# Reshaping a nanobody against an NTF2 family protein

The surface this nanobody covers is a patchwork of helices, strands and loops on a nuclear transport factor 2 (NTF2) family protein from Gammaproteobacteria. It mixes aromatic and aliphatic side chains with charges of both signs.

Target sequence: MNDSKKLEHFLHVQVEHWNKGDKEGFLGCYRDIAENGLDIEYVGYPKADPWVTLNAMWDQEREKIRIDILAAIVSGNEAACHHRNNRTTGEPATHTIELYKFENGHLSARYFIGR

Starting nanobody: QVQLAETGGGLVQPGGARTLSCAASESKLIIANMGWYRQAPGKPRELVAEIDISGRAYYGDSLKGRFTISRDNAANTVNLQMNNLAPEDTALYYCNAGVILGLSLLRYWGQGTQVTVSS

Modelled complex:
Amino acid sequence: MNDSKKLEHFLHVQVEHWNKGDKEGFLGCYRDIAENGLDIEYVGYPKADPWVTLNAMWDQEREKIRIDILAAIVSGNEAACHHRNNRTTGEPATHTIELYKFENGHLSARYFIGR
Amino acid sequence: QVQLAETGGGLVQPGGARTLSCAASESKLIIANMGWYRQAPGKPRELVAEIDISGRAYYGDSLKGRFTISRDNAANTVNLQMNNLAPEDTALYYCNAGVILGLSLLRYWGQGTQVTVSS
């Protein structure tokens, strides 16, 4: 399976596990694709441990947010995603733009988060 | 969630100096920017200074170079050194922080600390 197909599969599966409330599936899809490393960056801020970041994201946001993928565009080993983060409490949705690069078993994710 | 605790306010004579300090209560989150705003009676709240995690500072136009902001990322604290204070600096000074919380960037505010410059 080429990198483009692996990346496209990952983009959808991670959201599927998030919406189903399956933490082990969510973390597992990151472990599976990022065999040689994972970087997660909030654009404009220093990088932190990616696994601490993913666990914090789950623990703090999972029960509050259901994710819709509004767009996911894969070009070679890179992707850009637009997520709508719907709040289960009826508050206005927020939006994220996520850029991914996948190469040689290394996944880099860069998040643009809105107010 | 995040609480901001301001210290250092009080009464000061014209020409005097004072340092305000603010500490954030949460150490596990990315605190993107910290800063100070002030509000004098009958005036809108205005930016005093803001400093990002890399140490870049941004100052409000009305300060005339008298104020210096600094930040200790390890302690999640921000300090505002105020020099050559004048009655026009009398205001309630608010600490503020932008915090990355999961998929969101949220703004938090302290309750404020009063600085009064007696004429």

Every structure and binding effect here is computed, not measured. Numbering runs sequentially along each chain, with no antibody scheme applied. Each candidate changes the binder and is compared with the parent sequence, the best design so far. The starting nanobody has no reliably modelled position on the target.

## G98→W

How would you describe the impact of G98→W on binding?

Prediction: Positive, most likely. The complex now has a credible structure, with the new CDR3 tryptophan lying against the target's R115. A broad aromatic ring suits arginine's flat end, and glycine offers nothing comparable. This becomes the parent sequence.

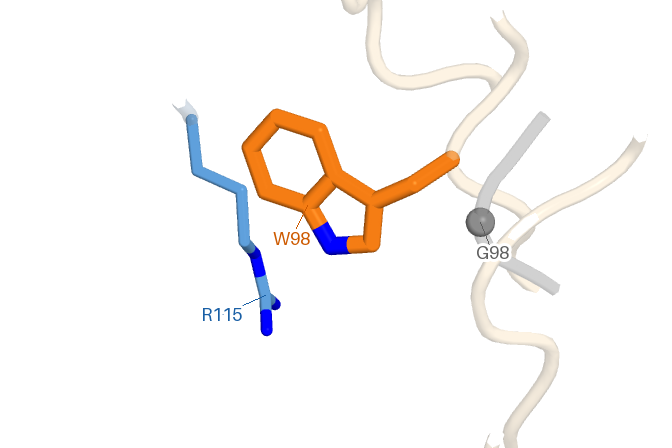
G98→W beside target R115, with the old side chain in gray, the new one in orange and target residues in blue. Each close-up shows one of several predicted models, with close polar atoms joined by dashes; the discussion ignores those that don't recur across predictions.

## E50→Q

What does E50→Q do to the interaction with the target?

Prediction: It loosens it. In CDR2, E50 forms a salt bridge with target R115. Glutamine has a similar shape but no charge, and the binder's placement becomes uncertain, suggesting that the charge matters. E50 stays.

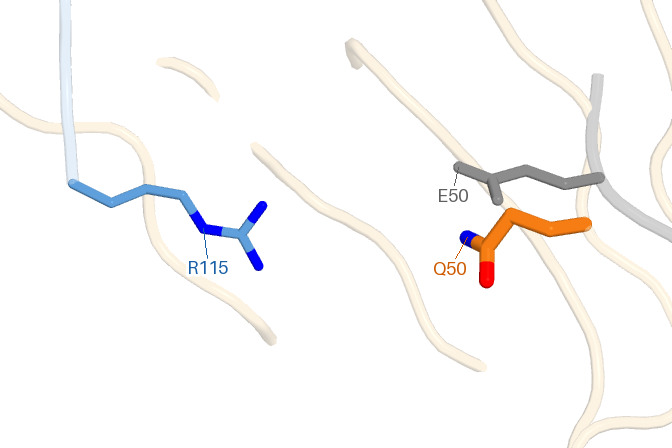
E50→Q near target R115.

## G102→A

With G102→A, would the binder hold the target more firmly?

Prediction: No, less firmly. The backbone of this CDR3 glycine hydrogen-bonds to target Y42. Alanine could in principle do the same, yet no dependable arrangement emerges, and the contacts do not explain why. The change is dropped.

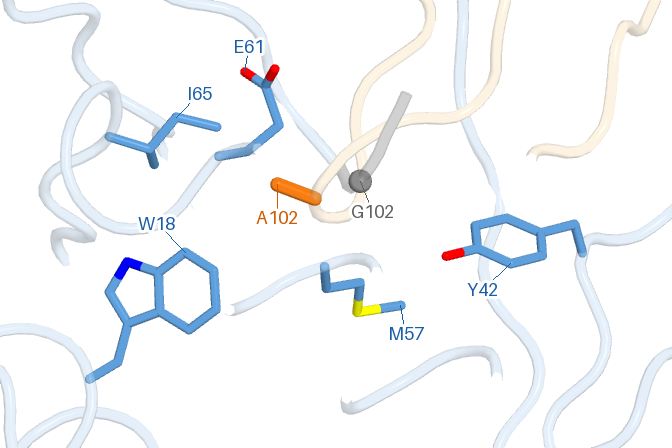
G102→A among target W18, Y42, M57, E61 and I65.

## L29→H + I100→A

How does L29→H + I100→A affect binding?

Prediction: Very negatively, most likely. L29 in CDR1 only grazes target Q60, whereas I100 in CDR3 nestles against target Y42, Y45 and I113. The candidate has no trustworthy placement. Trimming the hydrophobic isoleucine is the likelier cause, but the pair cannot be separated. Neither is kept.

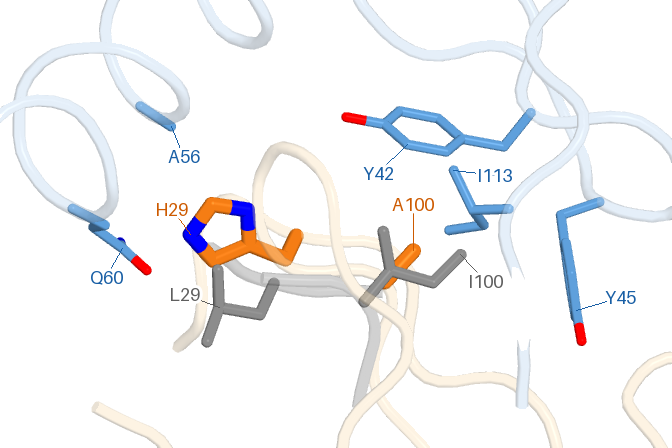
L29→H + I100→A near target Y42, Y45, Q60 and I113.

## I53→Y

What does I53→Y do to the interaction?

Prediction: It tightens it greatly. Both residues at this CDR2 position rest on the target's Y45 and P46, but a tyrosine ring plausibly fits those rings better. CDR3 shifts too: L103 gains contact with target W18 and a backbone hydrogen bond to target N85, and S104 meets target R87, while L101 leaves target Q60. Y53 joins the parent sequence.

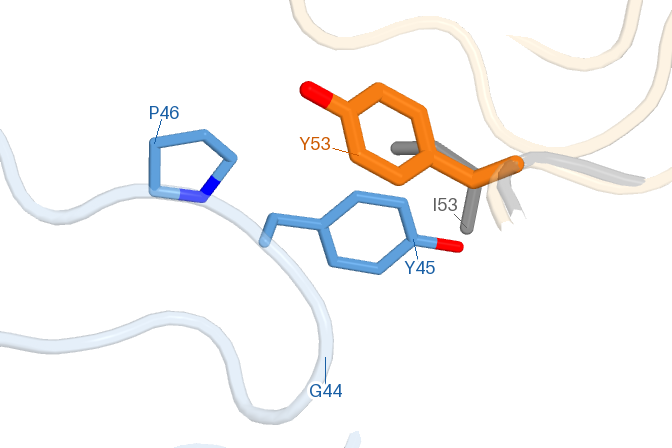
I53→Y by target G44, Y45 and P46, with the old binder laid onto the new pose.

## L106→Q

Would L106→Q give the binder a firmer hold?

Prediction: No, a weaker one. L106 in CDR3 lies against target R87 and E91, whose charged tips sit on hydrocarbon stems that can suit a leucine. Glutamine merely brushes R87. Despite new contacts nearby, binder L105 also loses its backbone hydrogen bond to target T94. The leucine stays.

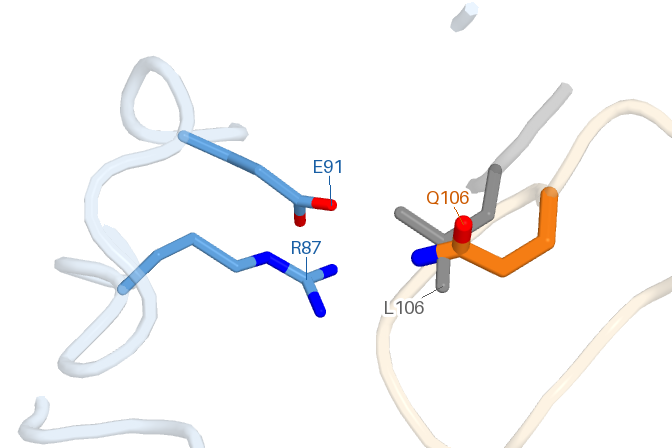
L106→Q beside target R87 and E91.

## L103→V + L105→K

What is the impact of L103→V + L105→K on binding?

Prediction: Strongly negative, most likely. L103 in CDR3 reaches target W18, M57, I67 and N85, while the shorter valine touches just N85 and T96. L105 rests on target G114 and R115, but lysine only skims Y45 and R115, perhaps repelled by the arginine. Both positions lose their backbone hydrogen bonds, so either change could be responsible. The pair is discarded.

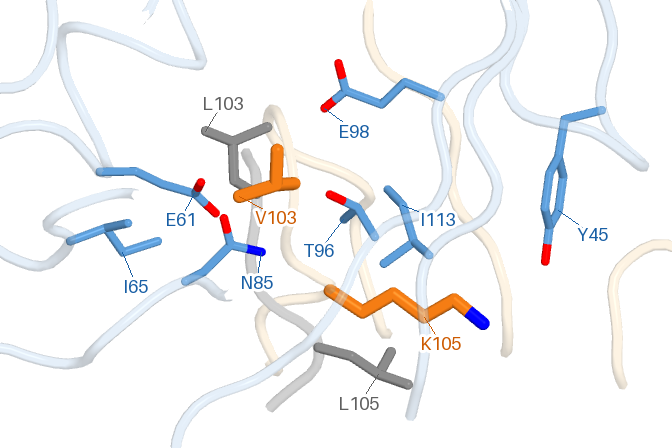
L103→V + L105→K near target Y45, N85, T96 and I113.

## L103→Q

What does L103→Q do to the interaction?

Prediction: It loosens it sharply. Glutamine hydrogen-bonds to target N85, T96 and E98 but gives up the leucine's hydrophobic partners. Binder S104 and L106 also slip off target R87. The polar bonds apparently cannot replace a buried leucine, and L103 remains.

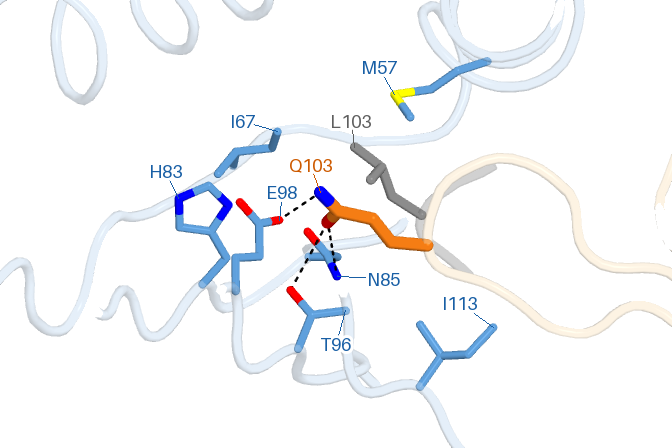
L103→Q among target M57, I67, N85, T96 and E98.

## L103→N

With L103→N, would the binder grip more firmly?

Prediction: No, far less firmly. Asparagine is close to leucine in shape, yet it abandons the hydrophobic pocket to touch target T96 and hydrogen-bond to target E98. Neighboring binder residues again lose target R87 and T94. Shape alone seems insufficient here, and the parent sequence stands.

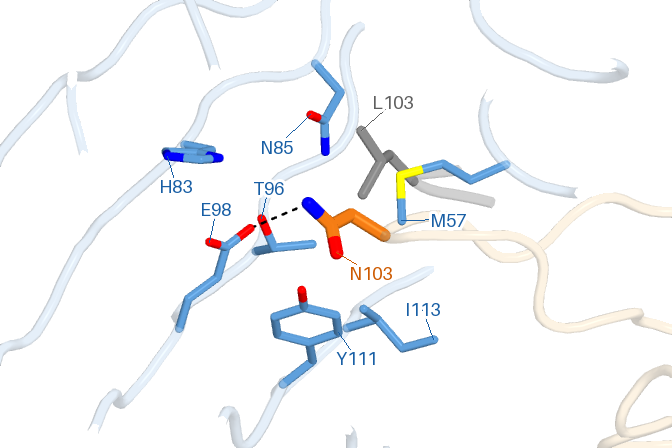
L103→N among target M57, N85, T96 and E98.

## L101→I

How would you describe the effect of L101→I on binding?

Prediction: Negative, most likely. This CDR3 side chain switches its contact from target E61 to Q60. Binder S104 gains a hydrogen bond to E61, but the loop loses contacts with target R87 and T94. Branching next to the backbone may nudge the loop out of place. The change is dropped.

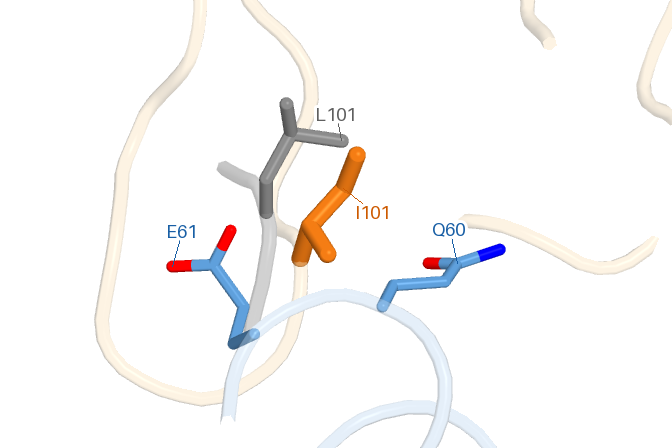
L101→I beside target Q60 and E61.

## N33→D + L101→K

What does N33→D + L101→K do to the interaction?

Prediction: It tightens it. N33 in CDR1 hardly reaches target R115, whereas aspartate forms a salt bridge with it. K101 keeps the leucine's contact with target E61 and adds a salt bridge there. These pairings seem to outweigh like charges meeting, binder K101 near target K64 and binder R107 near target R115. Both changes enter the parent sequence, their separate shares unknown.

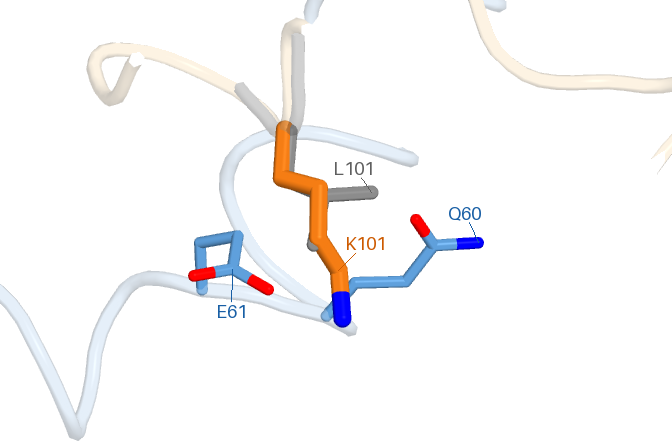
L101→K beside target Q60 and E61.

## W98→Y

Would W98→Y make the binder hold on more firmly?

Prediction: No, about as firmly as before. Tyrosine still lies against target R115 and adds a hydrogen bond to it, with no clear benefit. Either aromatic ring seems to serve, and the parent sequence keeps W98.

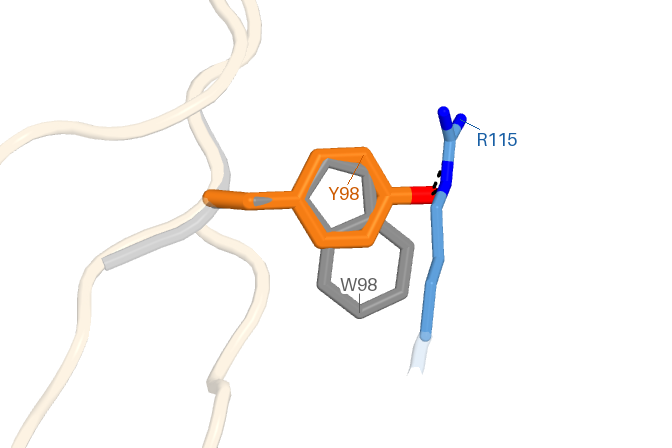
W98→Y against target R115.

## D33→S

What is the impact of D33→S on binding?

Prediction: Strongly negative, most likely. Serine trades the salt bridge with target R115 for a hydrogen bond, and binder K101 loses its own bridge to target E61. Because D33 changes alone, this is good evidence that the acidic side chain contributes. It stays.

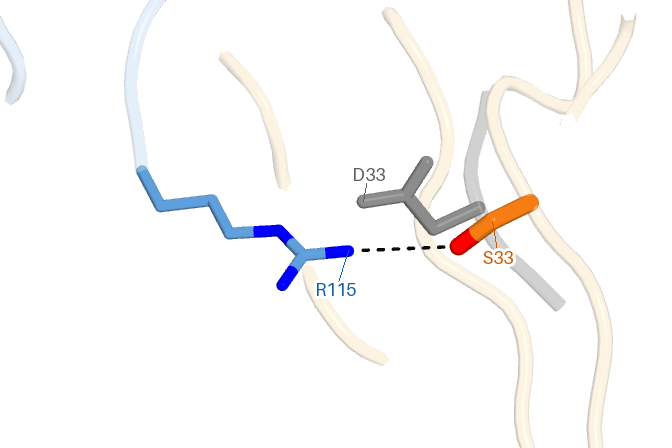
D33→S near target R115.

## G102→N + L106→K

What does G102→N + L106→K do to the interaction?

Prediction: It loosens it considerably. N102 retains the backbone bond to target Y42, touches target M57 and E61, and hydrogen-bonds to Q60 and E61 on the same helix. But K106 keeps no lasting contact where leucine met target R87 and E91, and binder K101 loses its salt bridge. The L106→Q result casts suspicion on the lysine, though asparagine could share the blame. Neither is kept.

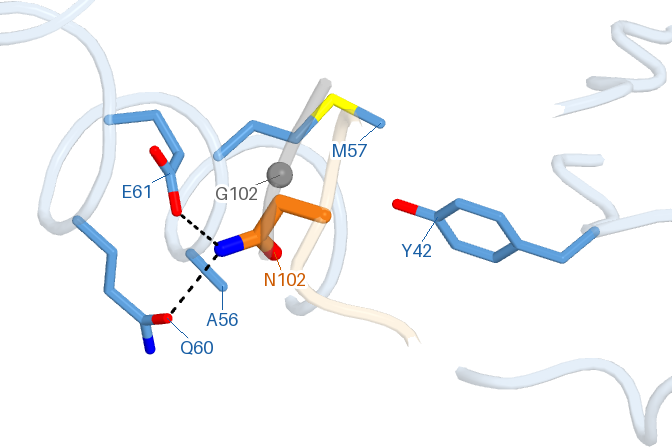
G102→N among target Y42, M57, Q60 and E61.

## S104→P

With S104→P, would the binder hold more firmly?

Prediction: No, much less firmly. S104 in CDR3 sits against target R87 and hydrogen-bonds to it. Proline removes the hydroxyl and constrains the backbone, either of which might explain why no convincing complex results. S104 remains.

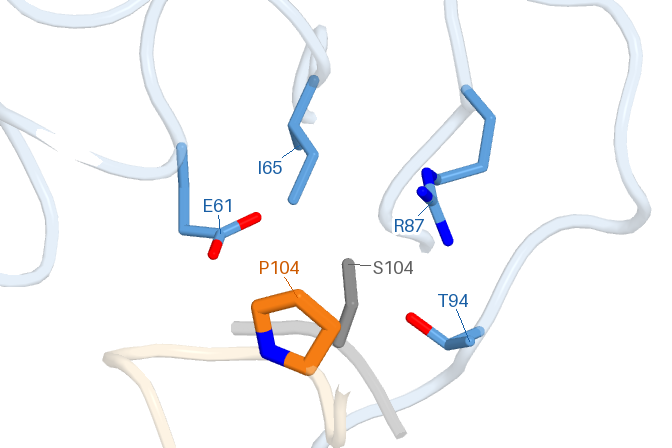
S104→P near target E61, I65, R87 and T94.

## Y53→Q + I100→T

How does Y53→Q + I100→T affect binding?

Prediction: Very negatively, most likely. Y53 covers target Y45 and P46, and I100 meets target Y42 and Y45. With both made smaller and more polar, the binder cannot be placed with confidence. This ring-rich patch probably needs hydrophobic cover, though neither change is isolated. Both are discarded.

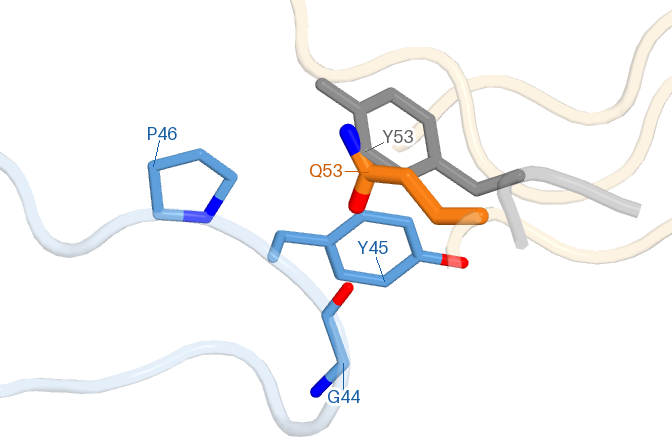
Y53→Q by target G44, Y45 and P46.

## G102→F

What does G102→F do to the interaction?

Prediction: It tightens it. Phenylalanine preserves the backbone bond to target Y42 and lays its ring against target A56, M57 and Q60. Nearby contacts reshuffle, with binder I100 gaining target I113 and binder L103 losing target I67 and N85 as packing partners. The position evidently has room, and a large nonpolar ring may cover the helix in a way alanine, tried on an earlier parent, cannot. F102 is carried forward.

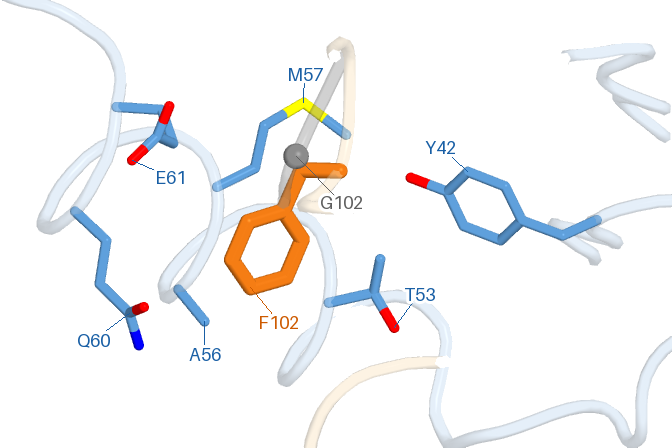
G102→F among target Y42, A56, M57, Q60 and E61.

## I30→V

Would I30→V give the binder a firmer hold?

Prediction: No, about the same. In CDR1, valine keeps contact with target Y45 but no longer reaches target Y42. Gains and losses along CDR3 appear to balance out. The parent sequence retains I30.

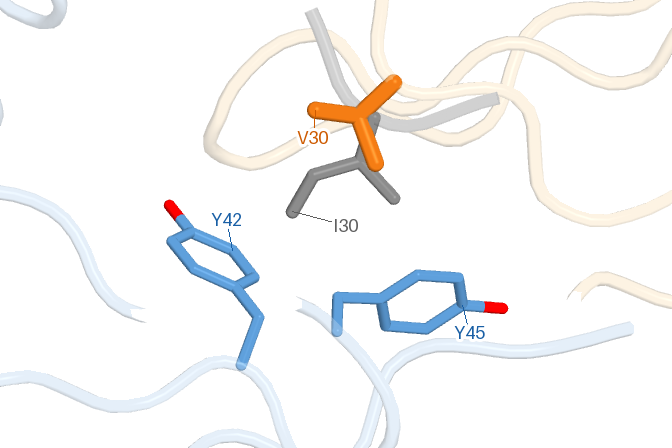
I30→V beside target Y42 and Y45.

## The best design

The best design combines N33→D + I53→Y + G98→W + L101→K + G102→F. It has a confidently modelled interface and is predicted to bind far better than the starting nanobody.

Final sequence: QVQLAETGGGLVQPGGARTLSCAASESKLIIADMGWYRQAPGKPRELVAEIDYSGRAYYGDSLKGRFTISRDNAANTVNLQMNNLAPEDTALYYCNAWVIKFLSLLRYWGQGTQVTVSS

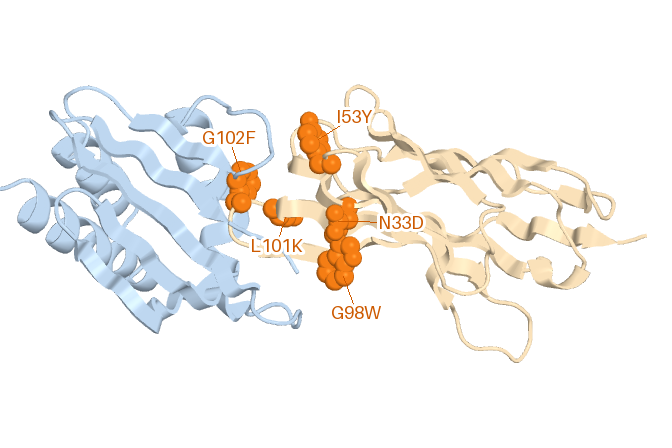
The final complex, with the target in pale blue, the binder in pale orange and side chains that differ from the start as orange spheres.

## What this target wants

The predictions favor surrounding target R115 with acidic side chains at binder positions 33 and 50 and an aromatic ring, tryptophan or tyrosine, at 98. Neutral replacements for either acid fare worse.

They also favor hydrophobic cover for the target's Y42, Y45 and P46: tyrosine at binder position 53, isoleucine at 100, and isoleucine or valine at 30.

Along the rest of CDR3, the preferred pattern is phenylalanine at 102 against the target's helix and leucine at 103 reaching target W18 and M57. Lysine at 101 pairs with target E61, although it is only tested alongside D33. Serine at 104 and leucine at 106 engage target R87, while leucine at 105 rests by target G114 and R115. The backbone of binder positions 102, 103 and 105 hydrogen-bonds to target Y42, N85 and T94, respectively.

The predictions argue against polar residues at binder positions 103 and 106, isoleucine at 101, alanine at 102 and proline at 104. Shrinking I100 or putting lysine at 105 also looks risky, though the evidence comes from paired changes. Above all, they discourage trading a hydrophobic contact or a salt bridge for extra hydrogen bonds.